# Nanobody variants against Eucestoda dynein light chain

The target was dynein light chain from Eucestoda: MPHAKAYVKQADMLDQMQQEAVNHAYEALHCNTQYMDIAKHLRTHFDHCYGPSWSCVVGKDFGTSFAYEKKHLISFELKGYTFLLFRGA

The starting nanobody, numbered sequentially along its chain: DVQLVESGGGLVQPGGSLRLSCAASGFTFSSYNMGWFRQAPGKEREFIGAINPNGILEYYAISERGRFTISRDNSKNTLYLQMNSLRPEDTAVYYCAAAGPYVNGPESASRYDYWGQGTLVTVSS

Backbone model:
Amino acid sequence: MPHAKAYVKQADMLDQMQQEAVNHAYEALHCNTQYMDIAKHLRTHFDHCYGPSWSCVVGKDFGTSFAYEKKHLISFELKGYTFLLFRGA
Amino acid sequence: DVQLVESGGGLVQPGGSLRLSCAASGFTFSSYNMGWFRQAPGKEREFIGAINPNGILEYYAISERGRFTISRDNSKNTLYLQMNSLRPEDTAVYYCAAAGPYVNGPESASRYDYWGQGTLVTVSS
């Protein structure tokens, strides 16, 4: 898997799921050009693999606040973009 | 006979830089999560950063983001910590640690199976 390094900013998530999030974010960046499509790619993969209701934000600089299901949150930087992926409470 | 041996500690002036190394032996280094912790006198051991087995995922304590960089060289069984813009409050014994592939929460010291003896870093004018 030839992936760029990811800087994990915050994680409350199992190791294997963290790696999967970064792997699929890398794929989403390769397959899409619009922020919304990139976020949708990653979110729908997690909905499929782990069940609903995942949410994803992709951007450069933003603040967020939300409730989330324990062990289902990651935020990371990859290829100059900030990703936030979480499952709603 | 697992060994983690930290080196590169010493006295450095405020604003300076230091690179710590951790030489690993006695286990399959490339299969382990690696982390750096520190402990200042009279304080609890504090998480600094971690890096996953293939080096793709890097983790940092929020307060250390931008100043410290963790890296690993699996061909040399060595973990590194580059520390920049050092401050007197960074004075501590720095420890490297290793955890198996199923560890959750790299911030928790209790998740790490193996520990080095530490290297002292003193930041003082």

All structures here were predicted, and every binding outcome was computed from their interfaces rather than measured.

## 1. Valine 103 to aspartate and asparagine 104 to tyrosine

Changing valine 103 to aspartate and asparagine 104 to tyrosine in CDR3 improved predicted binding. Val103 had only grazed target Asp15, whereas Asp103 lay against target Leu14, formed a salt bridge with Lys71 and made a backbone hydrogen bond with Met13. Tyr104, like the asparagine before it, touched the target only lightly, while binder Gly105 gained a backbone bond with target Ala11. The loop seemed better anchored, though neither change could be credited alone. This variant became the working design.

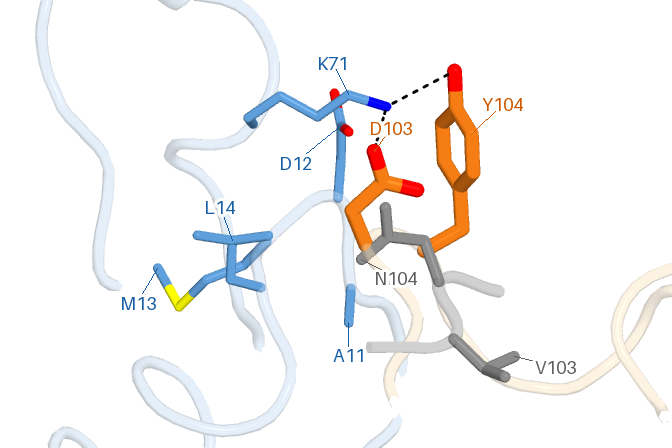
Valine 103 to aspartate and asparagine 104 to tyrosine near target Ala11 to Leu14 and Lys71, with the old binder laid onto the new pose (old side chains gray, new ones orange, target residues blue). Throughout, dashed lines are the polar contacts of just the one model drawn; the text goes by what most predictions agree on, which may be fewer bonds.

## 2. Isoleucine 56 to leucine

The variant with isoleucine 56 changed to leucine in CDR2 came out behind in the prediction. Both residues rested against target His3 and shared a backbone hydrogen bond with target Ala6. Elsewhere, binder Gly55 lost its bond to target Lys5, and binder Asp103 traded its bond with target Met13 and its packing against Lys71 for a backbone bond to that lysine. Contacts at position 56 itself did not explain the result, and isoleucine stayed.

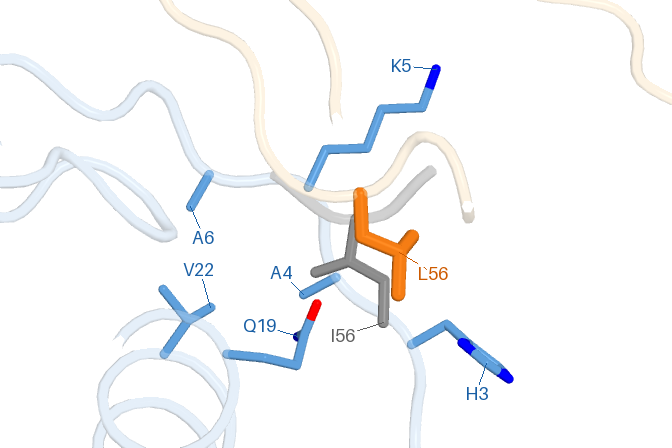
Isoleucine 56 to leucine near target His3 to Ala6, Gln19 and Val22.

## 3. Isoleucine 56 to valine and aspartate 103 to isoleucine

Changing isoleucine 56 to valine and aspartate 103 to isoleucine was expected to hurt binding. The shorter Val56 kept the backbone bond with target Ala6 but no longer reached His3. Ile103 could not form the salt bridge with target Lys71 and merely brushed Asp15 and Gln18. Although binder Tyr104 settled against target Met13, binder Tyr102 and Gly105 lost their bonds to target Asp15 and Ala11, respectively. Either change could have contributed, and neither was kept.

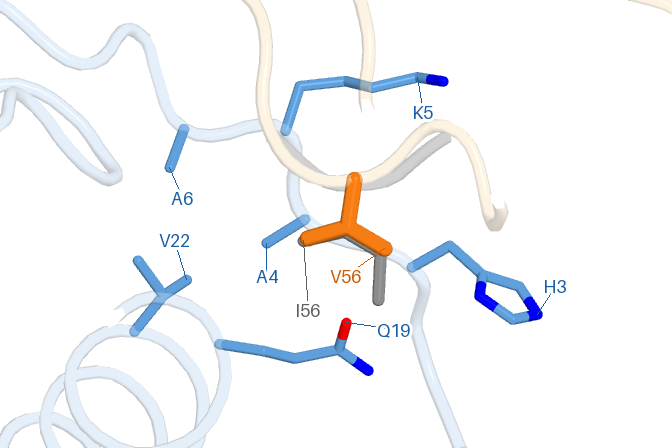
Isoleucine 56 to valine near target His3 to Ala6, Gln19 and Val22.

## 4. Aspartate 103 to methionine and glycine 105 to lysine

With aspartate 103 changed to methionine and glycine 105 to lysine, the nanobody was far less likely to bind, by the model. It could not be placed reliably on the target, so there were no new contacts to inspect. Removing the charge partner of target Lys71, or adding a long side chain where Gly105 bonded to target Ala11, may have unsettled CDR3. Both changes were dropped.

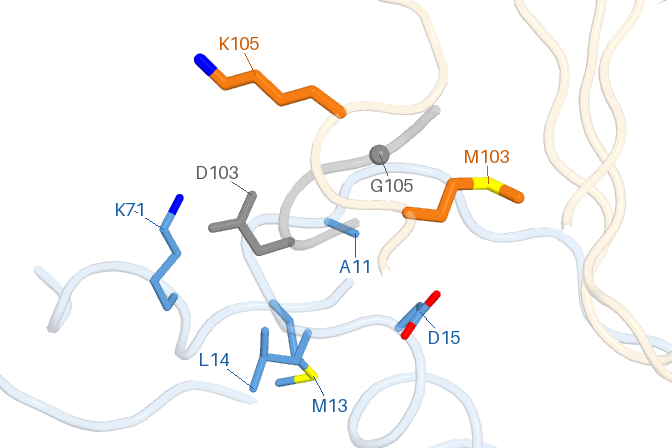
Aspartate 103 to methionine and glycine 105 to lysine, laid onto the earlier design's pose near target Ala11, Met13 to Asp15 and Lys71.

## 5. Tyrosine 104 to glycine

Changing tyrosine 104 to glycine came out ahead in the prediction. The tyrosine had skimmed target Ala11, Asp12, Met13, Gln18 and Lys71, whereas the glycine backbone hydrogen-bonded to Met13 and Gln18. Binder Asp103 gave up its own bond with target Met13 and its salt bridge, but gained a bond to the backbone of target Leu14. Glycine's small size and flexibility probably let the main chain fit closely against the target. This became the working design.

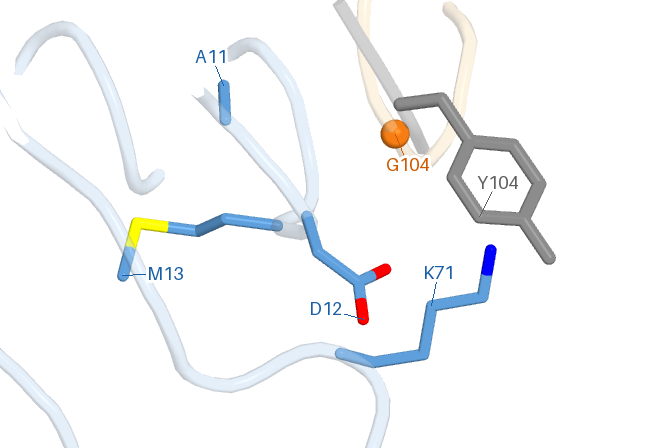
Tyrosine 104 to glycine beside target Ala11, Asp12, Met13 and Lys71.

## 6. Isoleucine 56 to leucine and glutamate 58 to leucine

Together, isoleucine 56 to leucine and glutamate 58 to leucine were predicted to improve binding. Leu58 preserved the backbone bonds with target Ala6 and Val8 and added packing against Lys5 and Tyr7, whose aliphatic stem and aromatic ring plausibly suited a nonpolar neighbor. Leu56 kept its bond with target Ala6 and packed against His3, which Ile56 by then no longer did. Binder Arg65 lost its contact with target Tyr7. Leu56 alone had fared worse in an earlier background, but Leu58 was never tried alone, so the gain belonged to the pair. Both entered the working design.

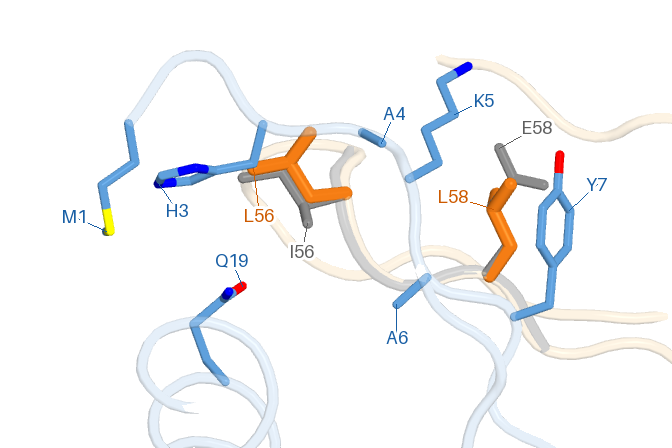
Isoleucine 56 to leucine and glutamate 58 to leucine near target His3 to Tyr7 and Gln19.

## 7. Glycine 104 to tyrosine

Returning glycine 104 to tyrosine greatly reduced predicted binding. The ring leaned on target Lys71, but the backbone bonds to Met13 and Gln18 disappeared, as did the bonds from binder Asp103 to target Leu14 and Lys71. This supported the idea that bulk here kept the loop from seating properly. Glycine stayed.

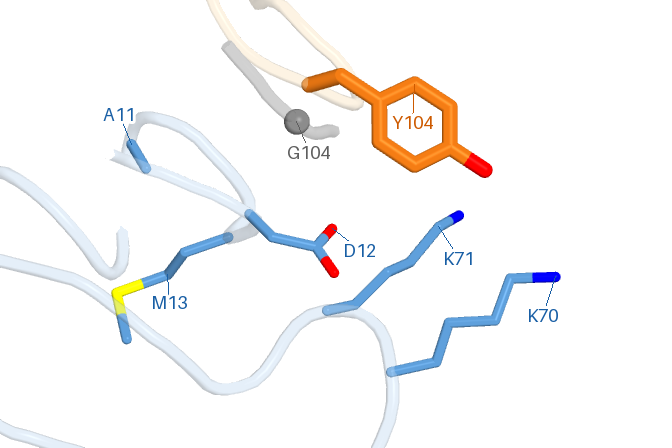
Glycine 104 to tyrosine near target Ala11 to Met13, Lys70 and Lys71.

## 8. Glycine 104 to proline

Changing glycine 104 to proline was expected to hurt binding badly. Glycine's bonds to target Met13 and Gln18 gave way to no lasting contact, and binder Tyr102 lost its packing and backbone pairing with target Asp15. Proline lacks an amide hydrogen and restricts the main chain, both likely drawbacks at a position that worked through its backbone. It was not kept.

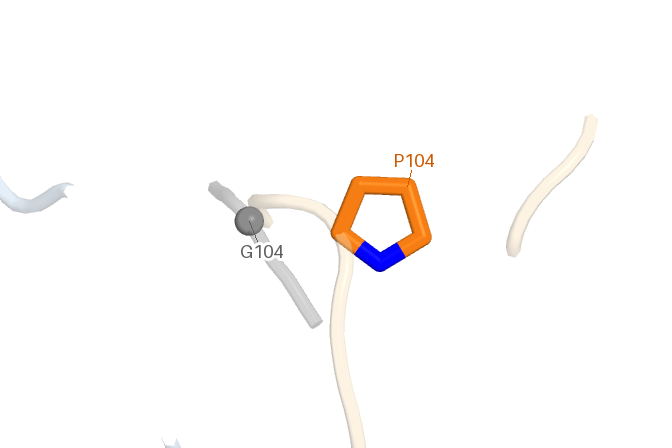
Glycine 104 to proline, with the old binder laid onto the new pose and no target residue near enough to draw.

## 9. Aspartate 103 to tryptophan

Aspartate 103 to tryptophan was predicted to impair binding. The large ring lay against target Met13, Leu14 and Lys71, and the like-charge pairings of binder Asp103 with target Asp12 and binder Arg111 with target Lys71 went away. However, aspartate's hydrogen bonds to target Leu14 and Lys71 were also lost, and they apparently mattered more. Aspartate remained.

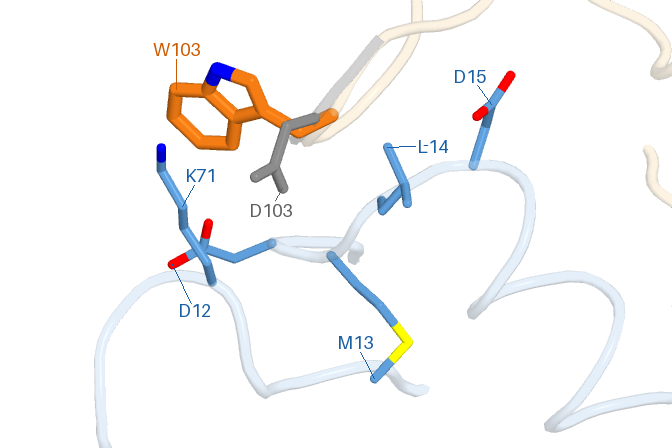
Aspartate 103 to tryptophan beside target Asp12 to Asp15 and Lys71.

## 10. Leucine 58 to arginine and aspartate 103 to glycine

The variant changing leucine 58 to arginine and aspartate 103 to glycine came out far behind in the prediction. No dependable binding arrangement emerged, so any explanation was tentative. Arginine would have brought positive charge near target Lys5, while glycine removed the side chain that bonded to target Leu14. The working design stood.

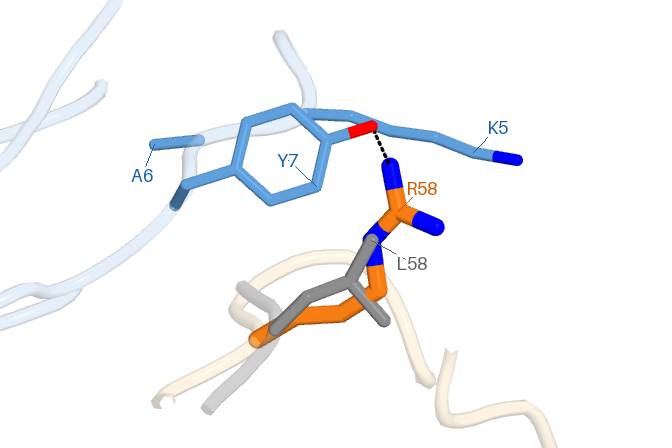
Leucine 58 to arginine with target Lys5, Ala6 and Tyr7.

## 11. Leucine 58 to methionine and tyrosine 59 to histidine

Changing leucine 58 to methionine and tyrosine 59 to histidine made binding much less likely, by the model. Leu58 had covered target Lys5 and Tyr7, and Tyr59 had rested on target Val8 while hydrogen-bonding to Gln18. The variant's placement was too uncertain to show what replaced these contacts. The shorter histidine might have fallen short of Gln18, but the changes were not separated, and both were discarded.

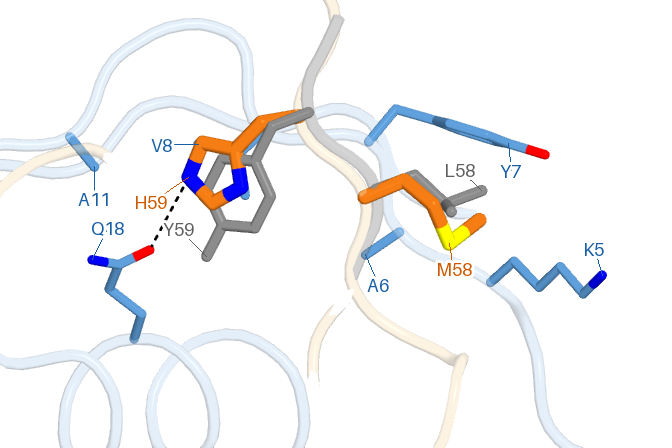
Leucine 58 to methionine and tyrosine 59 to histidine with target Lys5 to Val8, Ala11 and Gln18.

## 12. Glycine 100 to tyrosine and tyrosine 102 to histidine

Predicted binding was sharply reduced by changing glycine 100 to tyrosine and tyrosine 102 to histidine. Gly100 had lightly touched target Asp15, while Tyr100 found no consistent partner. His102 retained a hydrogen bond to Asp15 but lacked tyrosine's packing and backbone pairing there. Binder Asp103 also lost its bond to target Leu14 and its packing against Lys71, suggesting that the disturbance spread along CDR3. Neither change was retained.

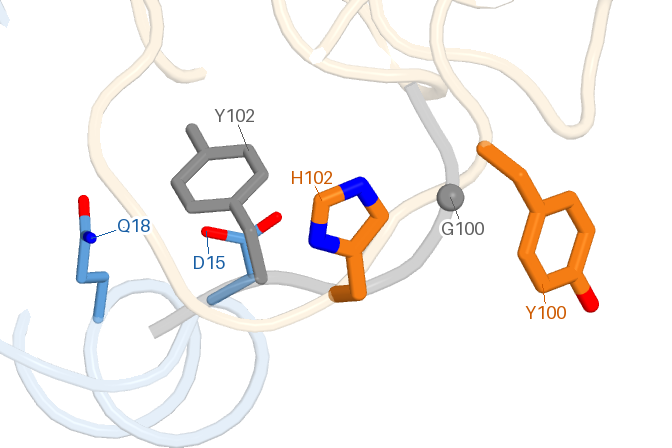
Glycine 100 to tyrosine and tyrosine 102 to histidine near target Asp15 and Gln18.

## 13. Asparagine 33 to lysine and glycine 100 to histidine

Changing asparagine 33 to lysine in CDR1 and glycine 100 to histidine was predicted to impair binding severely. Lys33 replaced a hydrogen bond to target Asp15 with a salt bridge, but His100 lost even glycine's faint contact there. Binder Tyr102 stopped packing against target Asp15, and binder Asp103 lost its bond to target Leu14. The new charge pair seemingly could not compensate for a loosened CDR3, and the variant was set aside.

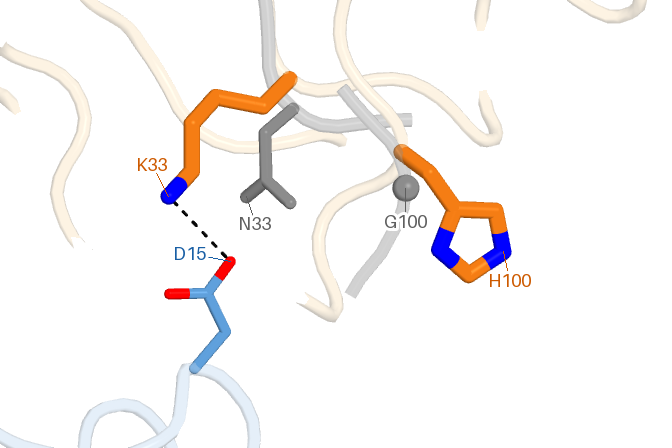
Asparagine 33 to lysine and glycine 100 to histidine around target Asp15.

## 14. Asparagine 54 to aspartate and aspartate 103 to asparagine

Predicted binding was essentially unchanged after changing asparagine 54 to aspartate and aspartate 103 to asparagine. Position 54 went from hydrogen-bonding to target Gln19 to scarcely meeting it. Asn103 kept the packing and bonds with target Leu14 and Lys71 without placing a negative charge near Asp12. A loss and a gain may have cancelled, or both changes may have mattered little. The working design was left alone.

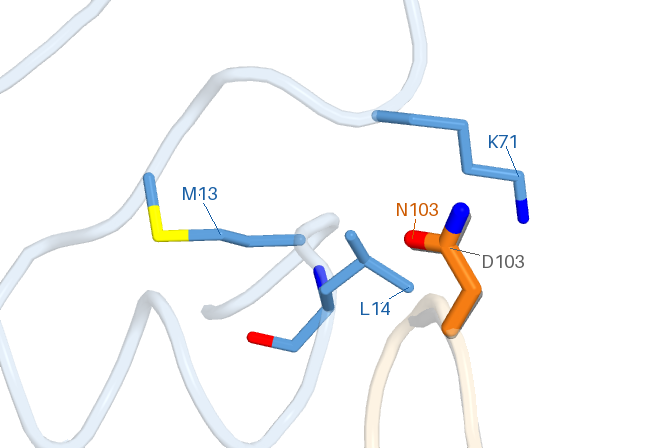
Aspartate 103 to asparagine beside target Met13, Leu14 and Lys71.

## 15. Asparagine 33 to isoleucine

Changing asparagine 33 to isoleucine came out far behind in the prediction. The nonpolar side chain could not reproduce the hydrogen bond to target Asp15 and made only glancing contact. Binder Asp103 regained a salt bridge with target Lys71 but lost its hydrogen bonds to Leu14 and Lys71. Since CDR3 contacts also shifted in the lysine variant, Asn33 may have helped position that loop. It stayed.

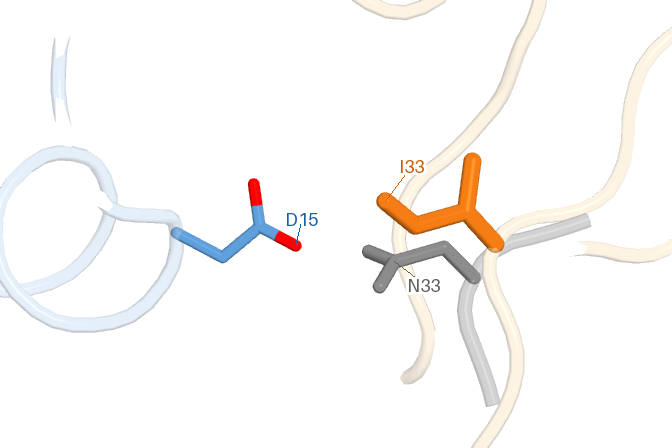
Asparagine 33 to isoleucine next to target Asp15.

## 16. Leucine 57 to isoleucine and leucine 58 to glutamine

Leucine 57 to isoleucine, combined with leucine 58 to glutamine, was expected to hurt binding greatly. Leu57 had nestled among target Val8, Gln18, Gln19 and Val22, with Leu58 against target Lys5 and Tyr7. The variant yielded no trustworthy complex, leaving altered branching at 57 and added polarity at 58 as possible causes only. Neither change was adopted.

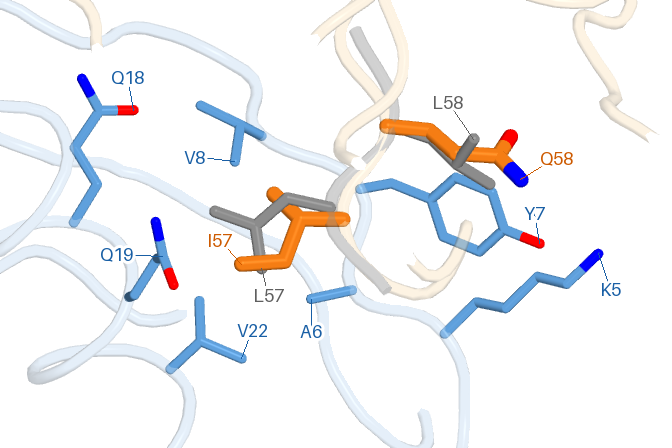
Leucine 57 to isoleucine and leucine 58 to glutamine with target Lys5 to Val8, Gln18, Gln19 and Val22.

## The resulting design and what the predictions favored

The best design was variant 6, which differed from the start by Leu56, Leu58, Asp103 and Gly104. Its interface was modelled with confidence, and its predicted binding was far better than that of the starting nanobody.

Its sequence: DVQLVESGGGLVQPGGSLRLSCAASGFTFSSYNMGWFRQAPGKEREFIGAINPNGLLLYYAISERGRFTISRDNSKNTLYLQMNSLRPEDTAVYYCAAAGPYDGGPESASRYDYWGQGTLVTVSS

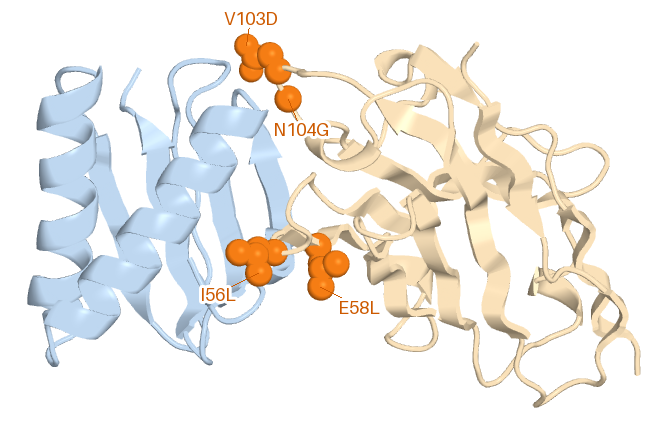
The whole final complex, with the target pale blue, the binder pale orange and side chains differing from the start as orange spheres.

The predictions favored a binder that engaged this target through its backbone in both CDR2 and CDR3. In CDR2, positions 56 and 58 paired with the target strand at Ala6 and Val8. Leucines at 56 to 58 supplied nonpolar packing, although Leu56 was favored only alongside Leu58. Binder Tyr59 and Tyr60 lay against target Val8 and Tyr7, while binder Asn52 and Asn54 bonded to target Gln19.

In CDR3, the preferred arrangement was Tyr102 against target Asp15, a short polar side chain at 103 to bond with target Leu14 (aspartate, or possibly asparagine), and glycines at 104 and 105 to bond with target Met13, Gln18 and Ala11. In CDR1, asparagine was the favored partner at 33 for target Asp15.

The clearest things to avoid, by the model, were tyrosine or proline at 104, tryptophan at 103 and isoleucine at 33. Bulk at 100 or 105 and replacements of Leu57, Leu58, Tyr59 or Tyr102 also fared poorly, though only tested in pairs. Overall, the predictions favored preserving the close, hydrogen-bonded fit of CDR3 over adding a large side chain or a salt bridge at its expense.